The target is a bacterial SIS domain-containing protein.

Target sequence: MYWTHYVDDLAGCLHRLEVSDRLGASVDQENAFARLFTCTQDARQTGATVFFVGNGASASIASHMAADMNKNGKVRTEVFTDLALITAVANDIGFDQVYAEPLRRKMNPVDVLLTISSSGNSPNILNAVKTARELGGYVITLSAMRPDNALRQSGDLNFYVPAATYGMAESAHATLLHHWIDRIVAV

Starting minibinder sequence: MSLIELYREVRDRAYEDTDPELKEVGIEMIAALVKAMKARKRGDRRREEEYMEEFERLLERYLELASR

In silico complex, binder last:
């Protein structure tokens, strides 16, 4: 049964969501979402910006969630989708710096970086995390596929789903991001 | 410890707290520290001191709640 098997696999991946802190200690799922909620309340109150980054479909998810968090969650959000900036950085510095470079200009210590990467090993995402942590910001990571991927080990709060395909990972990541925004929106 | 290091410790504690009263006070403490950091950045020492006094009052309330 192809469709129902696919649905069951997605549900299974979501049930097996694992969250860890910056020291690698396990954070239970409900406490993890409570921390995201607190982070959002803090950002709303302090005027912090939440930066969303990802590649390919994860860039689309990042852009969508940034818009949703801004419009409905009343939080300052930003994505780095300007073609001029991306191509200038890629051409003159390196594609692995396309998110890190604008973060160096825009991110303050009170700000938050949320990264989305199915593989958890994309250099431009890993460099964004490194830069955000050097700037003192709070880093949230979403990863999938290999359980030992680098992104899963790099943030202050790290969400991992054991999805083996890009489609499953992208669906799972979108699901947990929507759950986050749904908790934030009153009513 | 520096102001930014203090901010990070308070932020991380507030994010990790499970007690709603502690979280609420912790969020207020974060807000006071961010205002103090912004005042320091613009050179407004009077405002910075006012926000640090607010932070200290909130910290006292936080510690009282945490000791129960």
């Amino acid at each position: 049964m192809y469709w129902t098997h696919y649905v069951d696999d997605l549900a299974g991946c979501l049930h097996r969501l694992e969250v860890s802190d910056r020291l690698g200690a396990s954070v239970d799922q409900e406490n993890a979402f409570a921390r995201l909620f607190t982070c959002t309340q803090d950002a709303r109150q302090t005027g912090a910006t939440v930066f969303f980054v990802g590649n390919g479909a994860s860039a689309s998810i990042a852009s969508h969630m940034a818009a949703d968090m801004n419009k409905n969650g009343k939080v300052r959000t930003e994505v780095f989708t300007d073609l001029a900036l991306i191509t200038a950085v890629a051409n003159d510095i390196g594609f692995d710096q396309v998110y890190a470079e604008p973060l160096r200009r825009k991110m303050n210590p009170v700000d938050v970086l949320l990264t989305i990467s199915s593989s958890g090993n994309s250099p431009n995402i890993l460099n964004a995390v490194k830069t955000a942590r050097e700037l003192g910001g709070y880093v949230i990571t979403l990863s999938a596929m290999r359980p030992d991927n680098a992104l899963r080990q790099s943030g202050d709060l790290n969400f991992y789903v054991p999805a083996a395909t890009y489609g499953m990972a992208e669906s799972a990541h979108a699901t947990l991001l929507h759950h986050w925004i749904d908790r934030i929106v009153a009513v | 410890m520096s102001l930014i290091e203090l901010y990070r410790e308070v932020r991380d504690r507030a994010y990790e707290d499970t007690d709603p009263e502690l979280k609420e006070v912790g969020i207020e403490m974060i807000a006071a520290l961010v205002k103090a950091m912004k005042a320091r950045k613009r050179g407004d020492r009077r405002r910075e001191e006012e926000y640090m006094e607010e932070f200290e009052r909130l910290l006292e309330r936080y510690l009282e709640l945490a000791s129960r």

All structures and binding effects here are model predictions, and experiments might show something different.

The variant K23V is predicted to bind better than the starting design. In the binder's second helix, Lys23 forms a hydrogen bond with Thr38 on a target helix, whereas Val23 only grazes the target's Thr38 and Gln41. Elsewhere, binder Lys38 loses its hydrogen bond to the backbone of target Thr46, and binder Asp12 comes near another negative charge, target Asp156. These contacts do not explain the gain, though a flexible lysine may cost more to hold in place than its hydrogen bond returns. K23V becomes the baseline, the design on which further mutations are made.

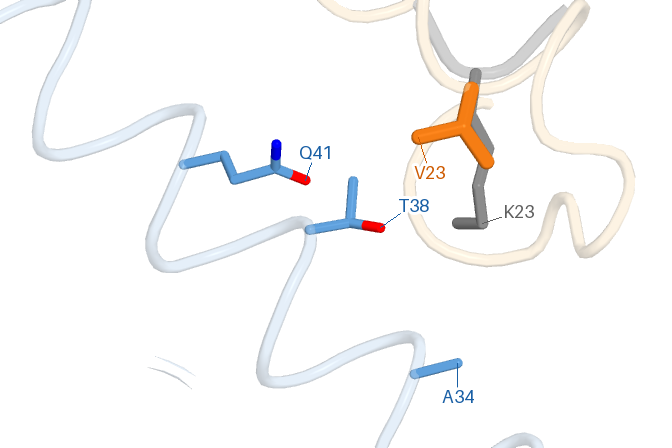
K23V near target Thr38 and Gln41, with the old side chain in gray, the new one in orange and target residues in blue. Each close-up shows one of several predicted models, with close polar atoms joined by dashes; the description keeps to bonds found in a majority of the models.

I30N leaves predicted binding about the same. Ile30, also in the binder's second helix, rests against target Asp42. Asn30 keeps that contact and adds a hydrogen bond to the aspartate. An amide is a natural partner for a carboxylate, but both groups must shed water to pair, which may cancel the benefit. The baseline keeps Ile30.

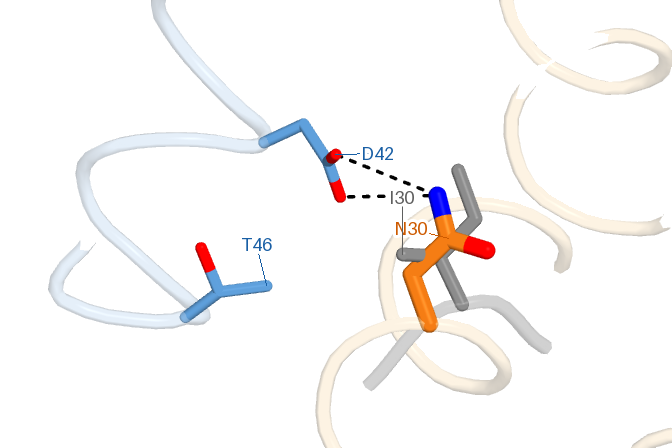
I30N beside target Asp42 and Thr46.

The calculation strongly favors Y7H. Tyr7, in the binder's first helix, lies against Pro109 and Val110 in a target loop. The smaller His7 touches only Val110, while binder Met37 now makes contact with Pro109. One reading is that the shorter ring lets the loop settle between the two binder helices, with the flexible methionine supplying a nonpolar surface for the proline. A smaller side chain can thus make room for a contact from elsewhere in the binder. Y7H joins K23V in the baseline.

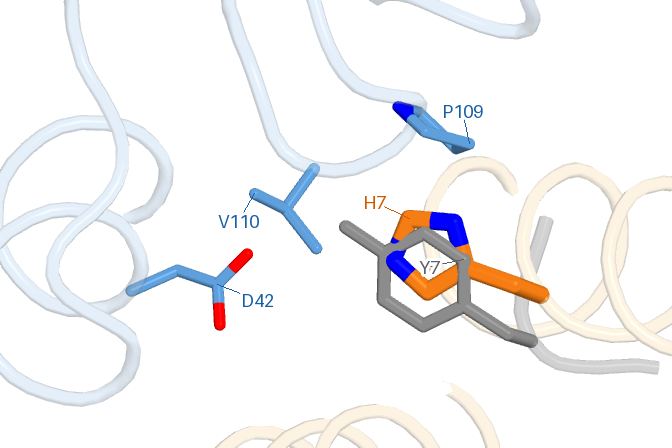
Y7H with target Asp42, Pro109 and Val110.

I30K is predicted to bind worse. Like the isoleucine it replaces, binder Lys30 lies against target Asp42, and it also forms a salt bridge with it. The neighboring contacts shift, however: binder Ile27 leaves target Gln41 and Gln45 and meets Asp42, and binder Val34 loses target Thr46. The long, charged side chain seems to gain its salt bridge at the expense of the fit along the second helix. Neither asparagine nor lysine earns anything by pairing with Asp42, and Ile30 stays.

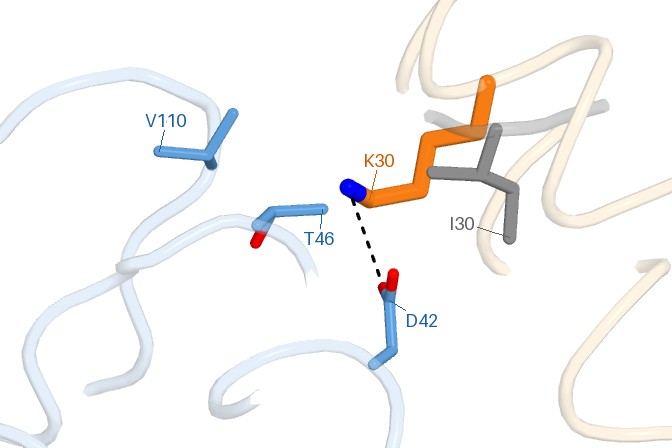
I30K among target Asp42, Thr46 and Val110.

R11F is strongly disfavored by the calculation. From the binder's first helix, Arg11 donates hydrogen bonds to the backbone of target Pro109 and Gly136 and leans on target Tyr138. With Phe11, the model finds no reliable placement for the binder, so there are no new contacts to interpret. A phenyl ring could in principle lie against a tyrosine, but it has no donors for the backbone carbonyls of these loops, a likely reason for the loss. The mutation is discarded.

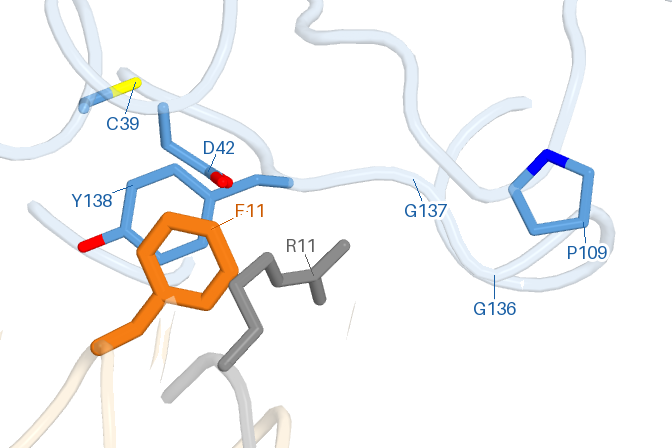
R11F, overlaid on the earlier design's pose, with target Pro109, Gly136 and Tyr138.

R11N is also predicted to bind far worse, and the arrangement of the complex is again uncertain. Asparagine can donate hydrogen bonds, but it is uncharged and much shorter than arginine, and probably cannot span the gap to target Pro109 and Gly136. Taken with the phenylalanine result, this suggests that binder position 11 needs reach and hydrogen bond donors together. Arg11 is retained.

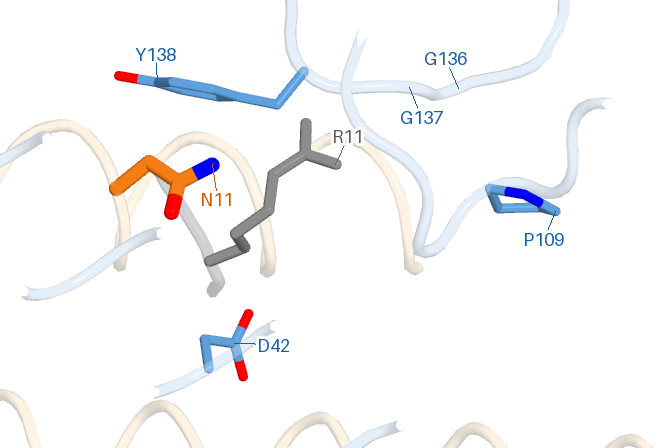
R11N, overlaid on the earlier design's pose, near target Pro109, Gly136 and Tyr138.

The double mutation Y15T/A31T is strongly disfavored. In the baseline, Tyr15 of the binder's first helix fits against target Thr38, Cys39, Asp42 and Tyr138 and forms a hydrogen bond with Asp42. Ala31, in the second helix, touches target Gln45. The variant has no dependable docked structure. Threonine keeps a hydroxyl at position 15 but lacks the ring that fills the space and carries that hydroxyl to the aspartate, while at position 31 it adds a branch that may crowd Gln45. Either change could contribute, and neither is kept.

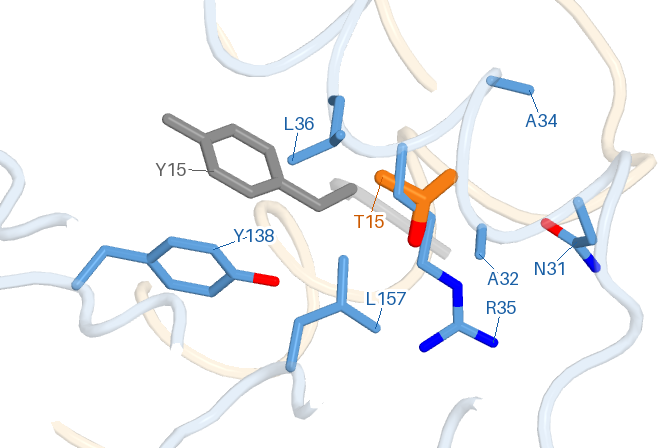
Y15T from the Y15T/A31T variant, overlaid on the earlier design's pose, with target Asn31, Arg35 and Tyr138.

Predicted binding is much worse for Y15R/I27V as well. This variant replaces the binder's Tyr15 ring with a flexible, charged side chain and shortens Ile27, which in the baseline lies along target Thr38, Gln41 and Gln45. The model cannot settle on a binding mode. Both mutations alter residues that meet the same target helix, so this comparison alone cannot separate their effects. The baseline is unchanged.

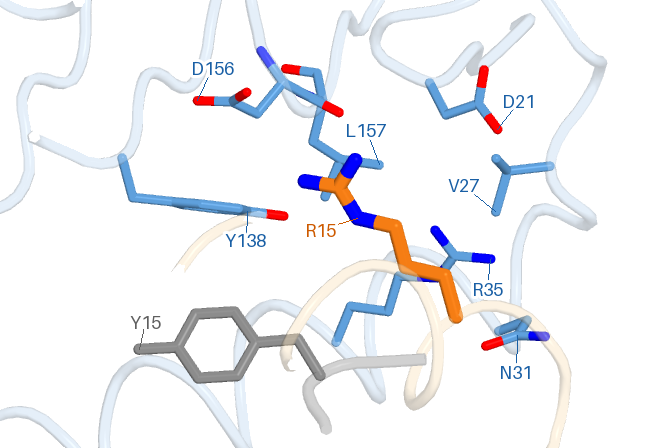
Y15R from the Y15R/I27V variant, overlaid on the earlier design's pose, near target Asn31, Arg35 and Tyr138.

K38S makes essentially no difference to the prediction. In the present baseline, Lys38 of the binder's second helix again reaches the backbone of target Thr46 with a hydrogen bond, whereas the short Ser38 makes no lasting contact with the target. That bond already comes and goes between models, and it probably lies exposed at the rim, where water is an equally good partner. With nothing gained, Lys38 remains.

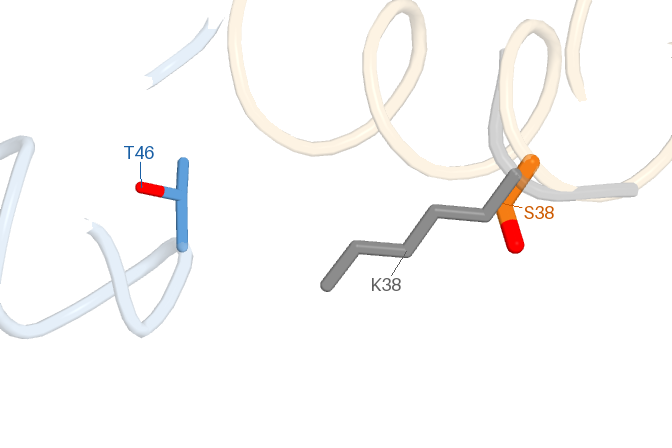
K38S beside target Thr46.

I27H is predicted to bind far worse. Binder His27 touches target Thr38, Gln41 and Gln45, just as the isoleucine does, and reaches Asp42 in addition. The contacts alone therefore do not account for the loss. Although these target residues are polar, their side chains also present methyl and methylene groups, which a branched aliphatic residue may cover better than a flat, polar ring. Ile27 is kept.

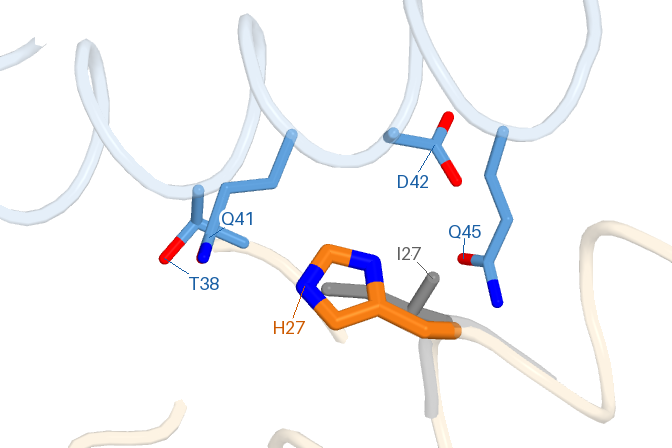
I27H against target Thr38, Gln41, Asp42 and Gln45.

On its own, Y15R is strongly disfavored by the calculation. Binder Arg15 might be expected to replace the tyrosine's hydrogen bond to target Asp42 with a salt bridge, yet no trustworthy complex emerges. The likely deficit is the broad, rigid ring that lies against target Thr38, Cys39 and Tyr138. This mutation is sufficient for a loss like that of Y15R/I27V, which leaves the effect of Val27 unknown. Tyr15 stays in the baseline.

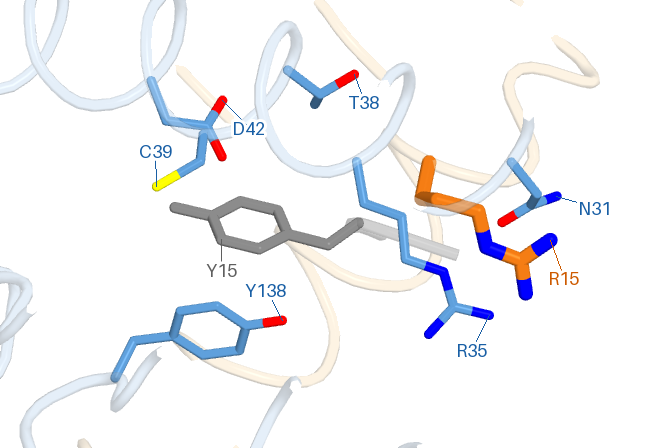
Y15R with target Thr38, Cys39, Asp42 and Tyr138.

For Y15L/V23I, the calculation again predicts far worse binding. Leucine keeps binder position 15 hydrophobic, but it is shorter than tyrosine and cannot form a hydrogen bond with target Asp42. Isoleucine slightly enlarges binder Val23, which in the baseline rests on target Thr38. The binder's position is too uncertain for new contacts to be read. The missing tyrosine is the more plausible cause, given the result for Y15R, but V23I is not tested separately. Both mutations are set aside.

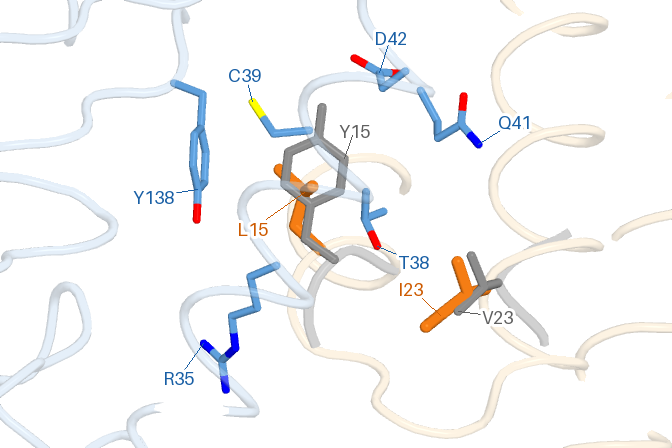
Y15L/V23I near target Thr38, Cys39, Gln41, Asp42 and Tyr138.

V23Y/V34R is heavily disfavored. Both mutations lie in the binder's second helix. Tyr23 maintains the contact with target Thr38. Val34 touches target Thr46 and Val110, whereas Arg34 keeps Val110, gives up Thr46 and forms a salt bridge with Asp42. Binder Glu16 also gains a salt bridge, to target Arg35. Between the two mutated sites, however, binder Ile27 loses its hold on target Thr38, Gln41 and Gln45. The larger side chains may prop the helix away from the target, although the effect cannot be assigned to either one. As with I30K, a new salt bridge accompanies poorer packing, and the variant is dropped.

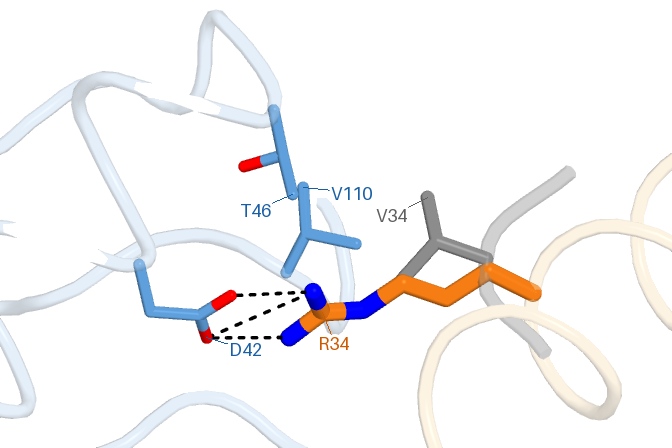
V34R from the V23Y/V34R variant, with target Asp42, Thr46 and Val110.

D12W is predicted to bind better. In the baseline, Asp12 of the binder's first helix touches target Tyr138 and sits close to target Asp156, whose charge should repel it. Trp12 spreads across target Arg22, Tyr138 and Asp156 and donates a hydrogen bond to Asp156. Nearby, binder Arg11 adds a hydrogen bond to the backbone of target Val110, and binder Glu16 forms a salt bridge with Arg22. The gain plausibly comes from removing the repulsion and supplying an indole, whose flat face suits arginine and tyrosine and whose NH can pair with a carboxylate. D12W enters the baseline alongside Y7H and K23V.

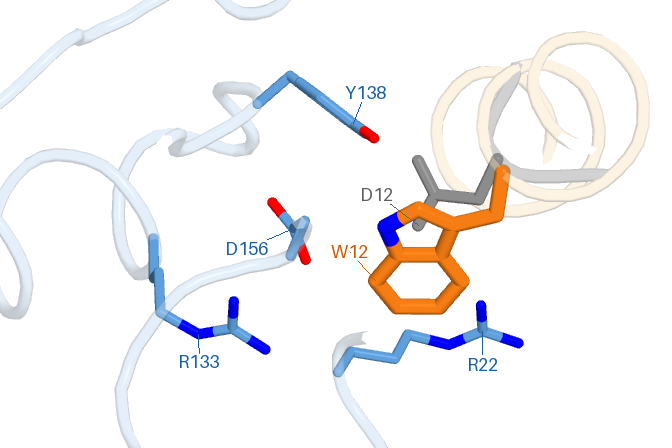
D12W with target Arg22, Arg133, Tyr138 and Asp156.

The calculation strongly disfavors R11Q/Y15D and gives no credible docking for it. Binder Gln11 is shorter than arginine and is unlikely to reproduce the hydrogen bonds to the backbone of target Pro109, Val110 and Gly136. Binder Asp15 removes the aromatic ring and would bring a negative charge toward target Asp42. Each position has proved sensitive by itself, so either mutation could be enough, and the presence of Trp12 does not compensate. Neither is carried forward.

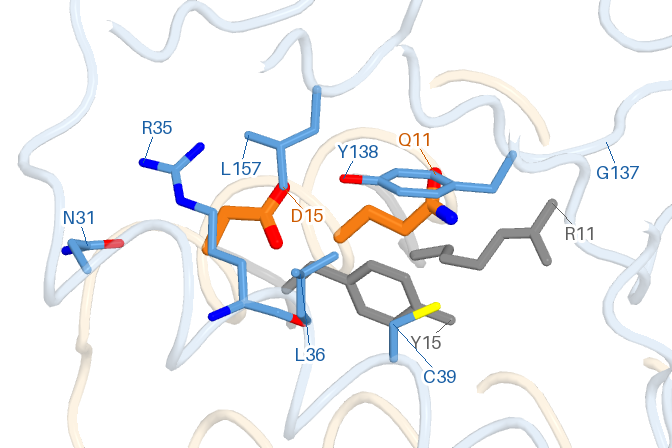
R11Q/Y15D, overlaid on the earlier design's pose, with target Arg35, Cys39, Gly137 and Tyr138.

With R40E, predicted binding is about unchanged. Position 40 is in the binder's second helix, and neither arginine nor glutamate there has a persistent contact with the target. Reversing a charge away from the interface apparently matters little in this case, and the baseline keeps Arg40.

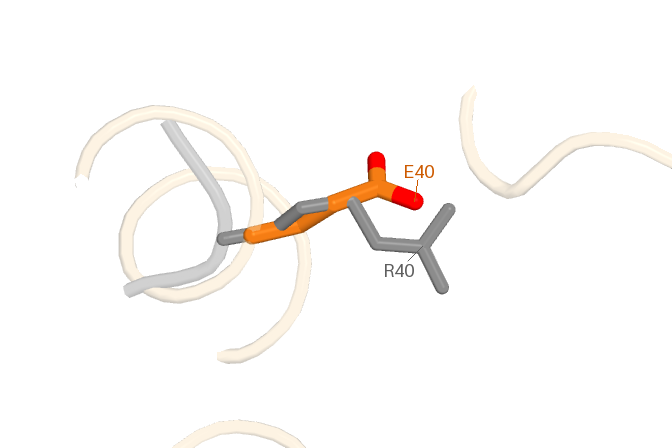
R40E, with no target residue near enough to be shown.

I27Y is predicted to bind much worse. The baseline's Ile27 fits along target Thr38, Gln41 and Gln45, but with tyrosine the model no longer places the binder with any certainty. Histidine and tyrosine differ in size and polarity, yet both put a rigid ring here and both are strongly disfavored. The face of this target helix seems to call for a compact aliphatic side chain, and Ile27 remains.

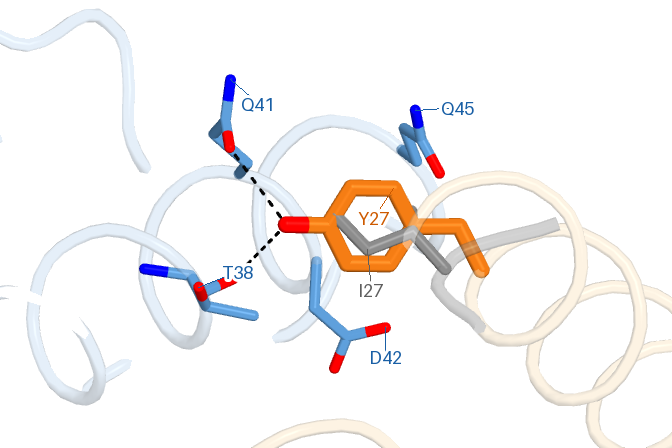
I27Y beside target Thr38, Gln41, Asp42 and Gln45.

R40E/A66K is favored by the calculation. Neither binder position 40 nor position 66, in the third helix, has a stable contact with the target before or after mutation. At the interface, binder Glu16 loses its salt bridge to target Arg22, so the contacts offer no explanation for the gain. Since R40E alone is neutral, the improvement appears to depend on A66K, either by itself or in combination. An indirect effect on the binder's fold or charge distribution is possible but unproven. Both mutations are kept.

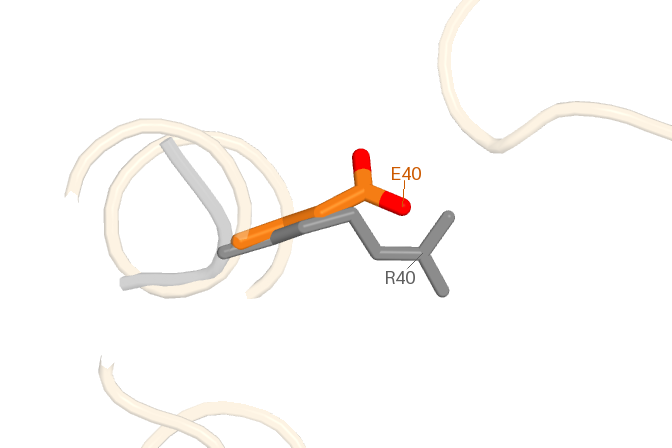
R40E from the R40E/A66K variant, with no target residue within drawing range.

The best design overall carries Y7H/D12W/K23V/R40E/A66K. It is predicted to bind far better than the starting design, and its interface is modelled with confidence.

Final sequence: MSLIELHREVRWRAYEDTDPELVEVGIEMIAALVKAMKAEKRGDRRREEEYMEEFERLLERYLELKSR

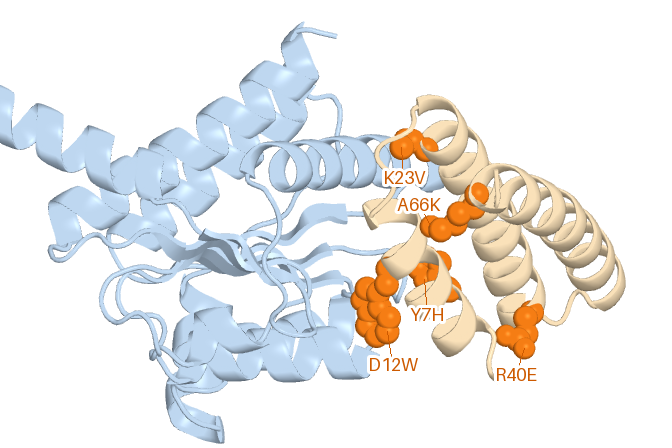
The whole final complex, with the target in pale blue, the binder in pale orange and the side chains that differ from the start as orange spheres.

The predictions favor a binder anchored by Arg11 and Tyr15 on its first helix. Position 11 needs a long hydrogen bond donor that reaches the backbone of target Pro109, Val110 and Gly136. Position 15 needs an aromatic ring against target Thr38, Cys39 and Tyr138, with a hydroxyl for Asp42. Every variant that replaces either residue is strongly disfavored. At binder position 7, histidine is preferred to tyrosine, and it covers the target's Pro109 and Val110 together with binder Ile4 and Met37. At position 12, tryptophan is preferred to an acid near target Asp156, although in the final model its contact is with Arg22 alone.

On the binder's second helix, the predictions favor compact nonpolar side chains. Ile27, Ile30, Ala31 and Val34 line the target helix from Thr38 to Thr46, and valine is preferred to lysine at position 23, though it has no clear contact in the final model. Asparagine is tolerated at position 30, and Lys38 appears dispensable. The changes to avoid are rings at position 27, loss of either anchor, and long basic side chains that gain a salt bridge to target Asp42 while the surrounding packing loosens.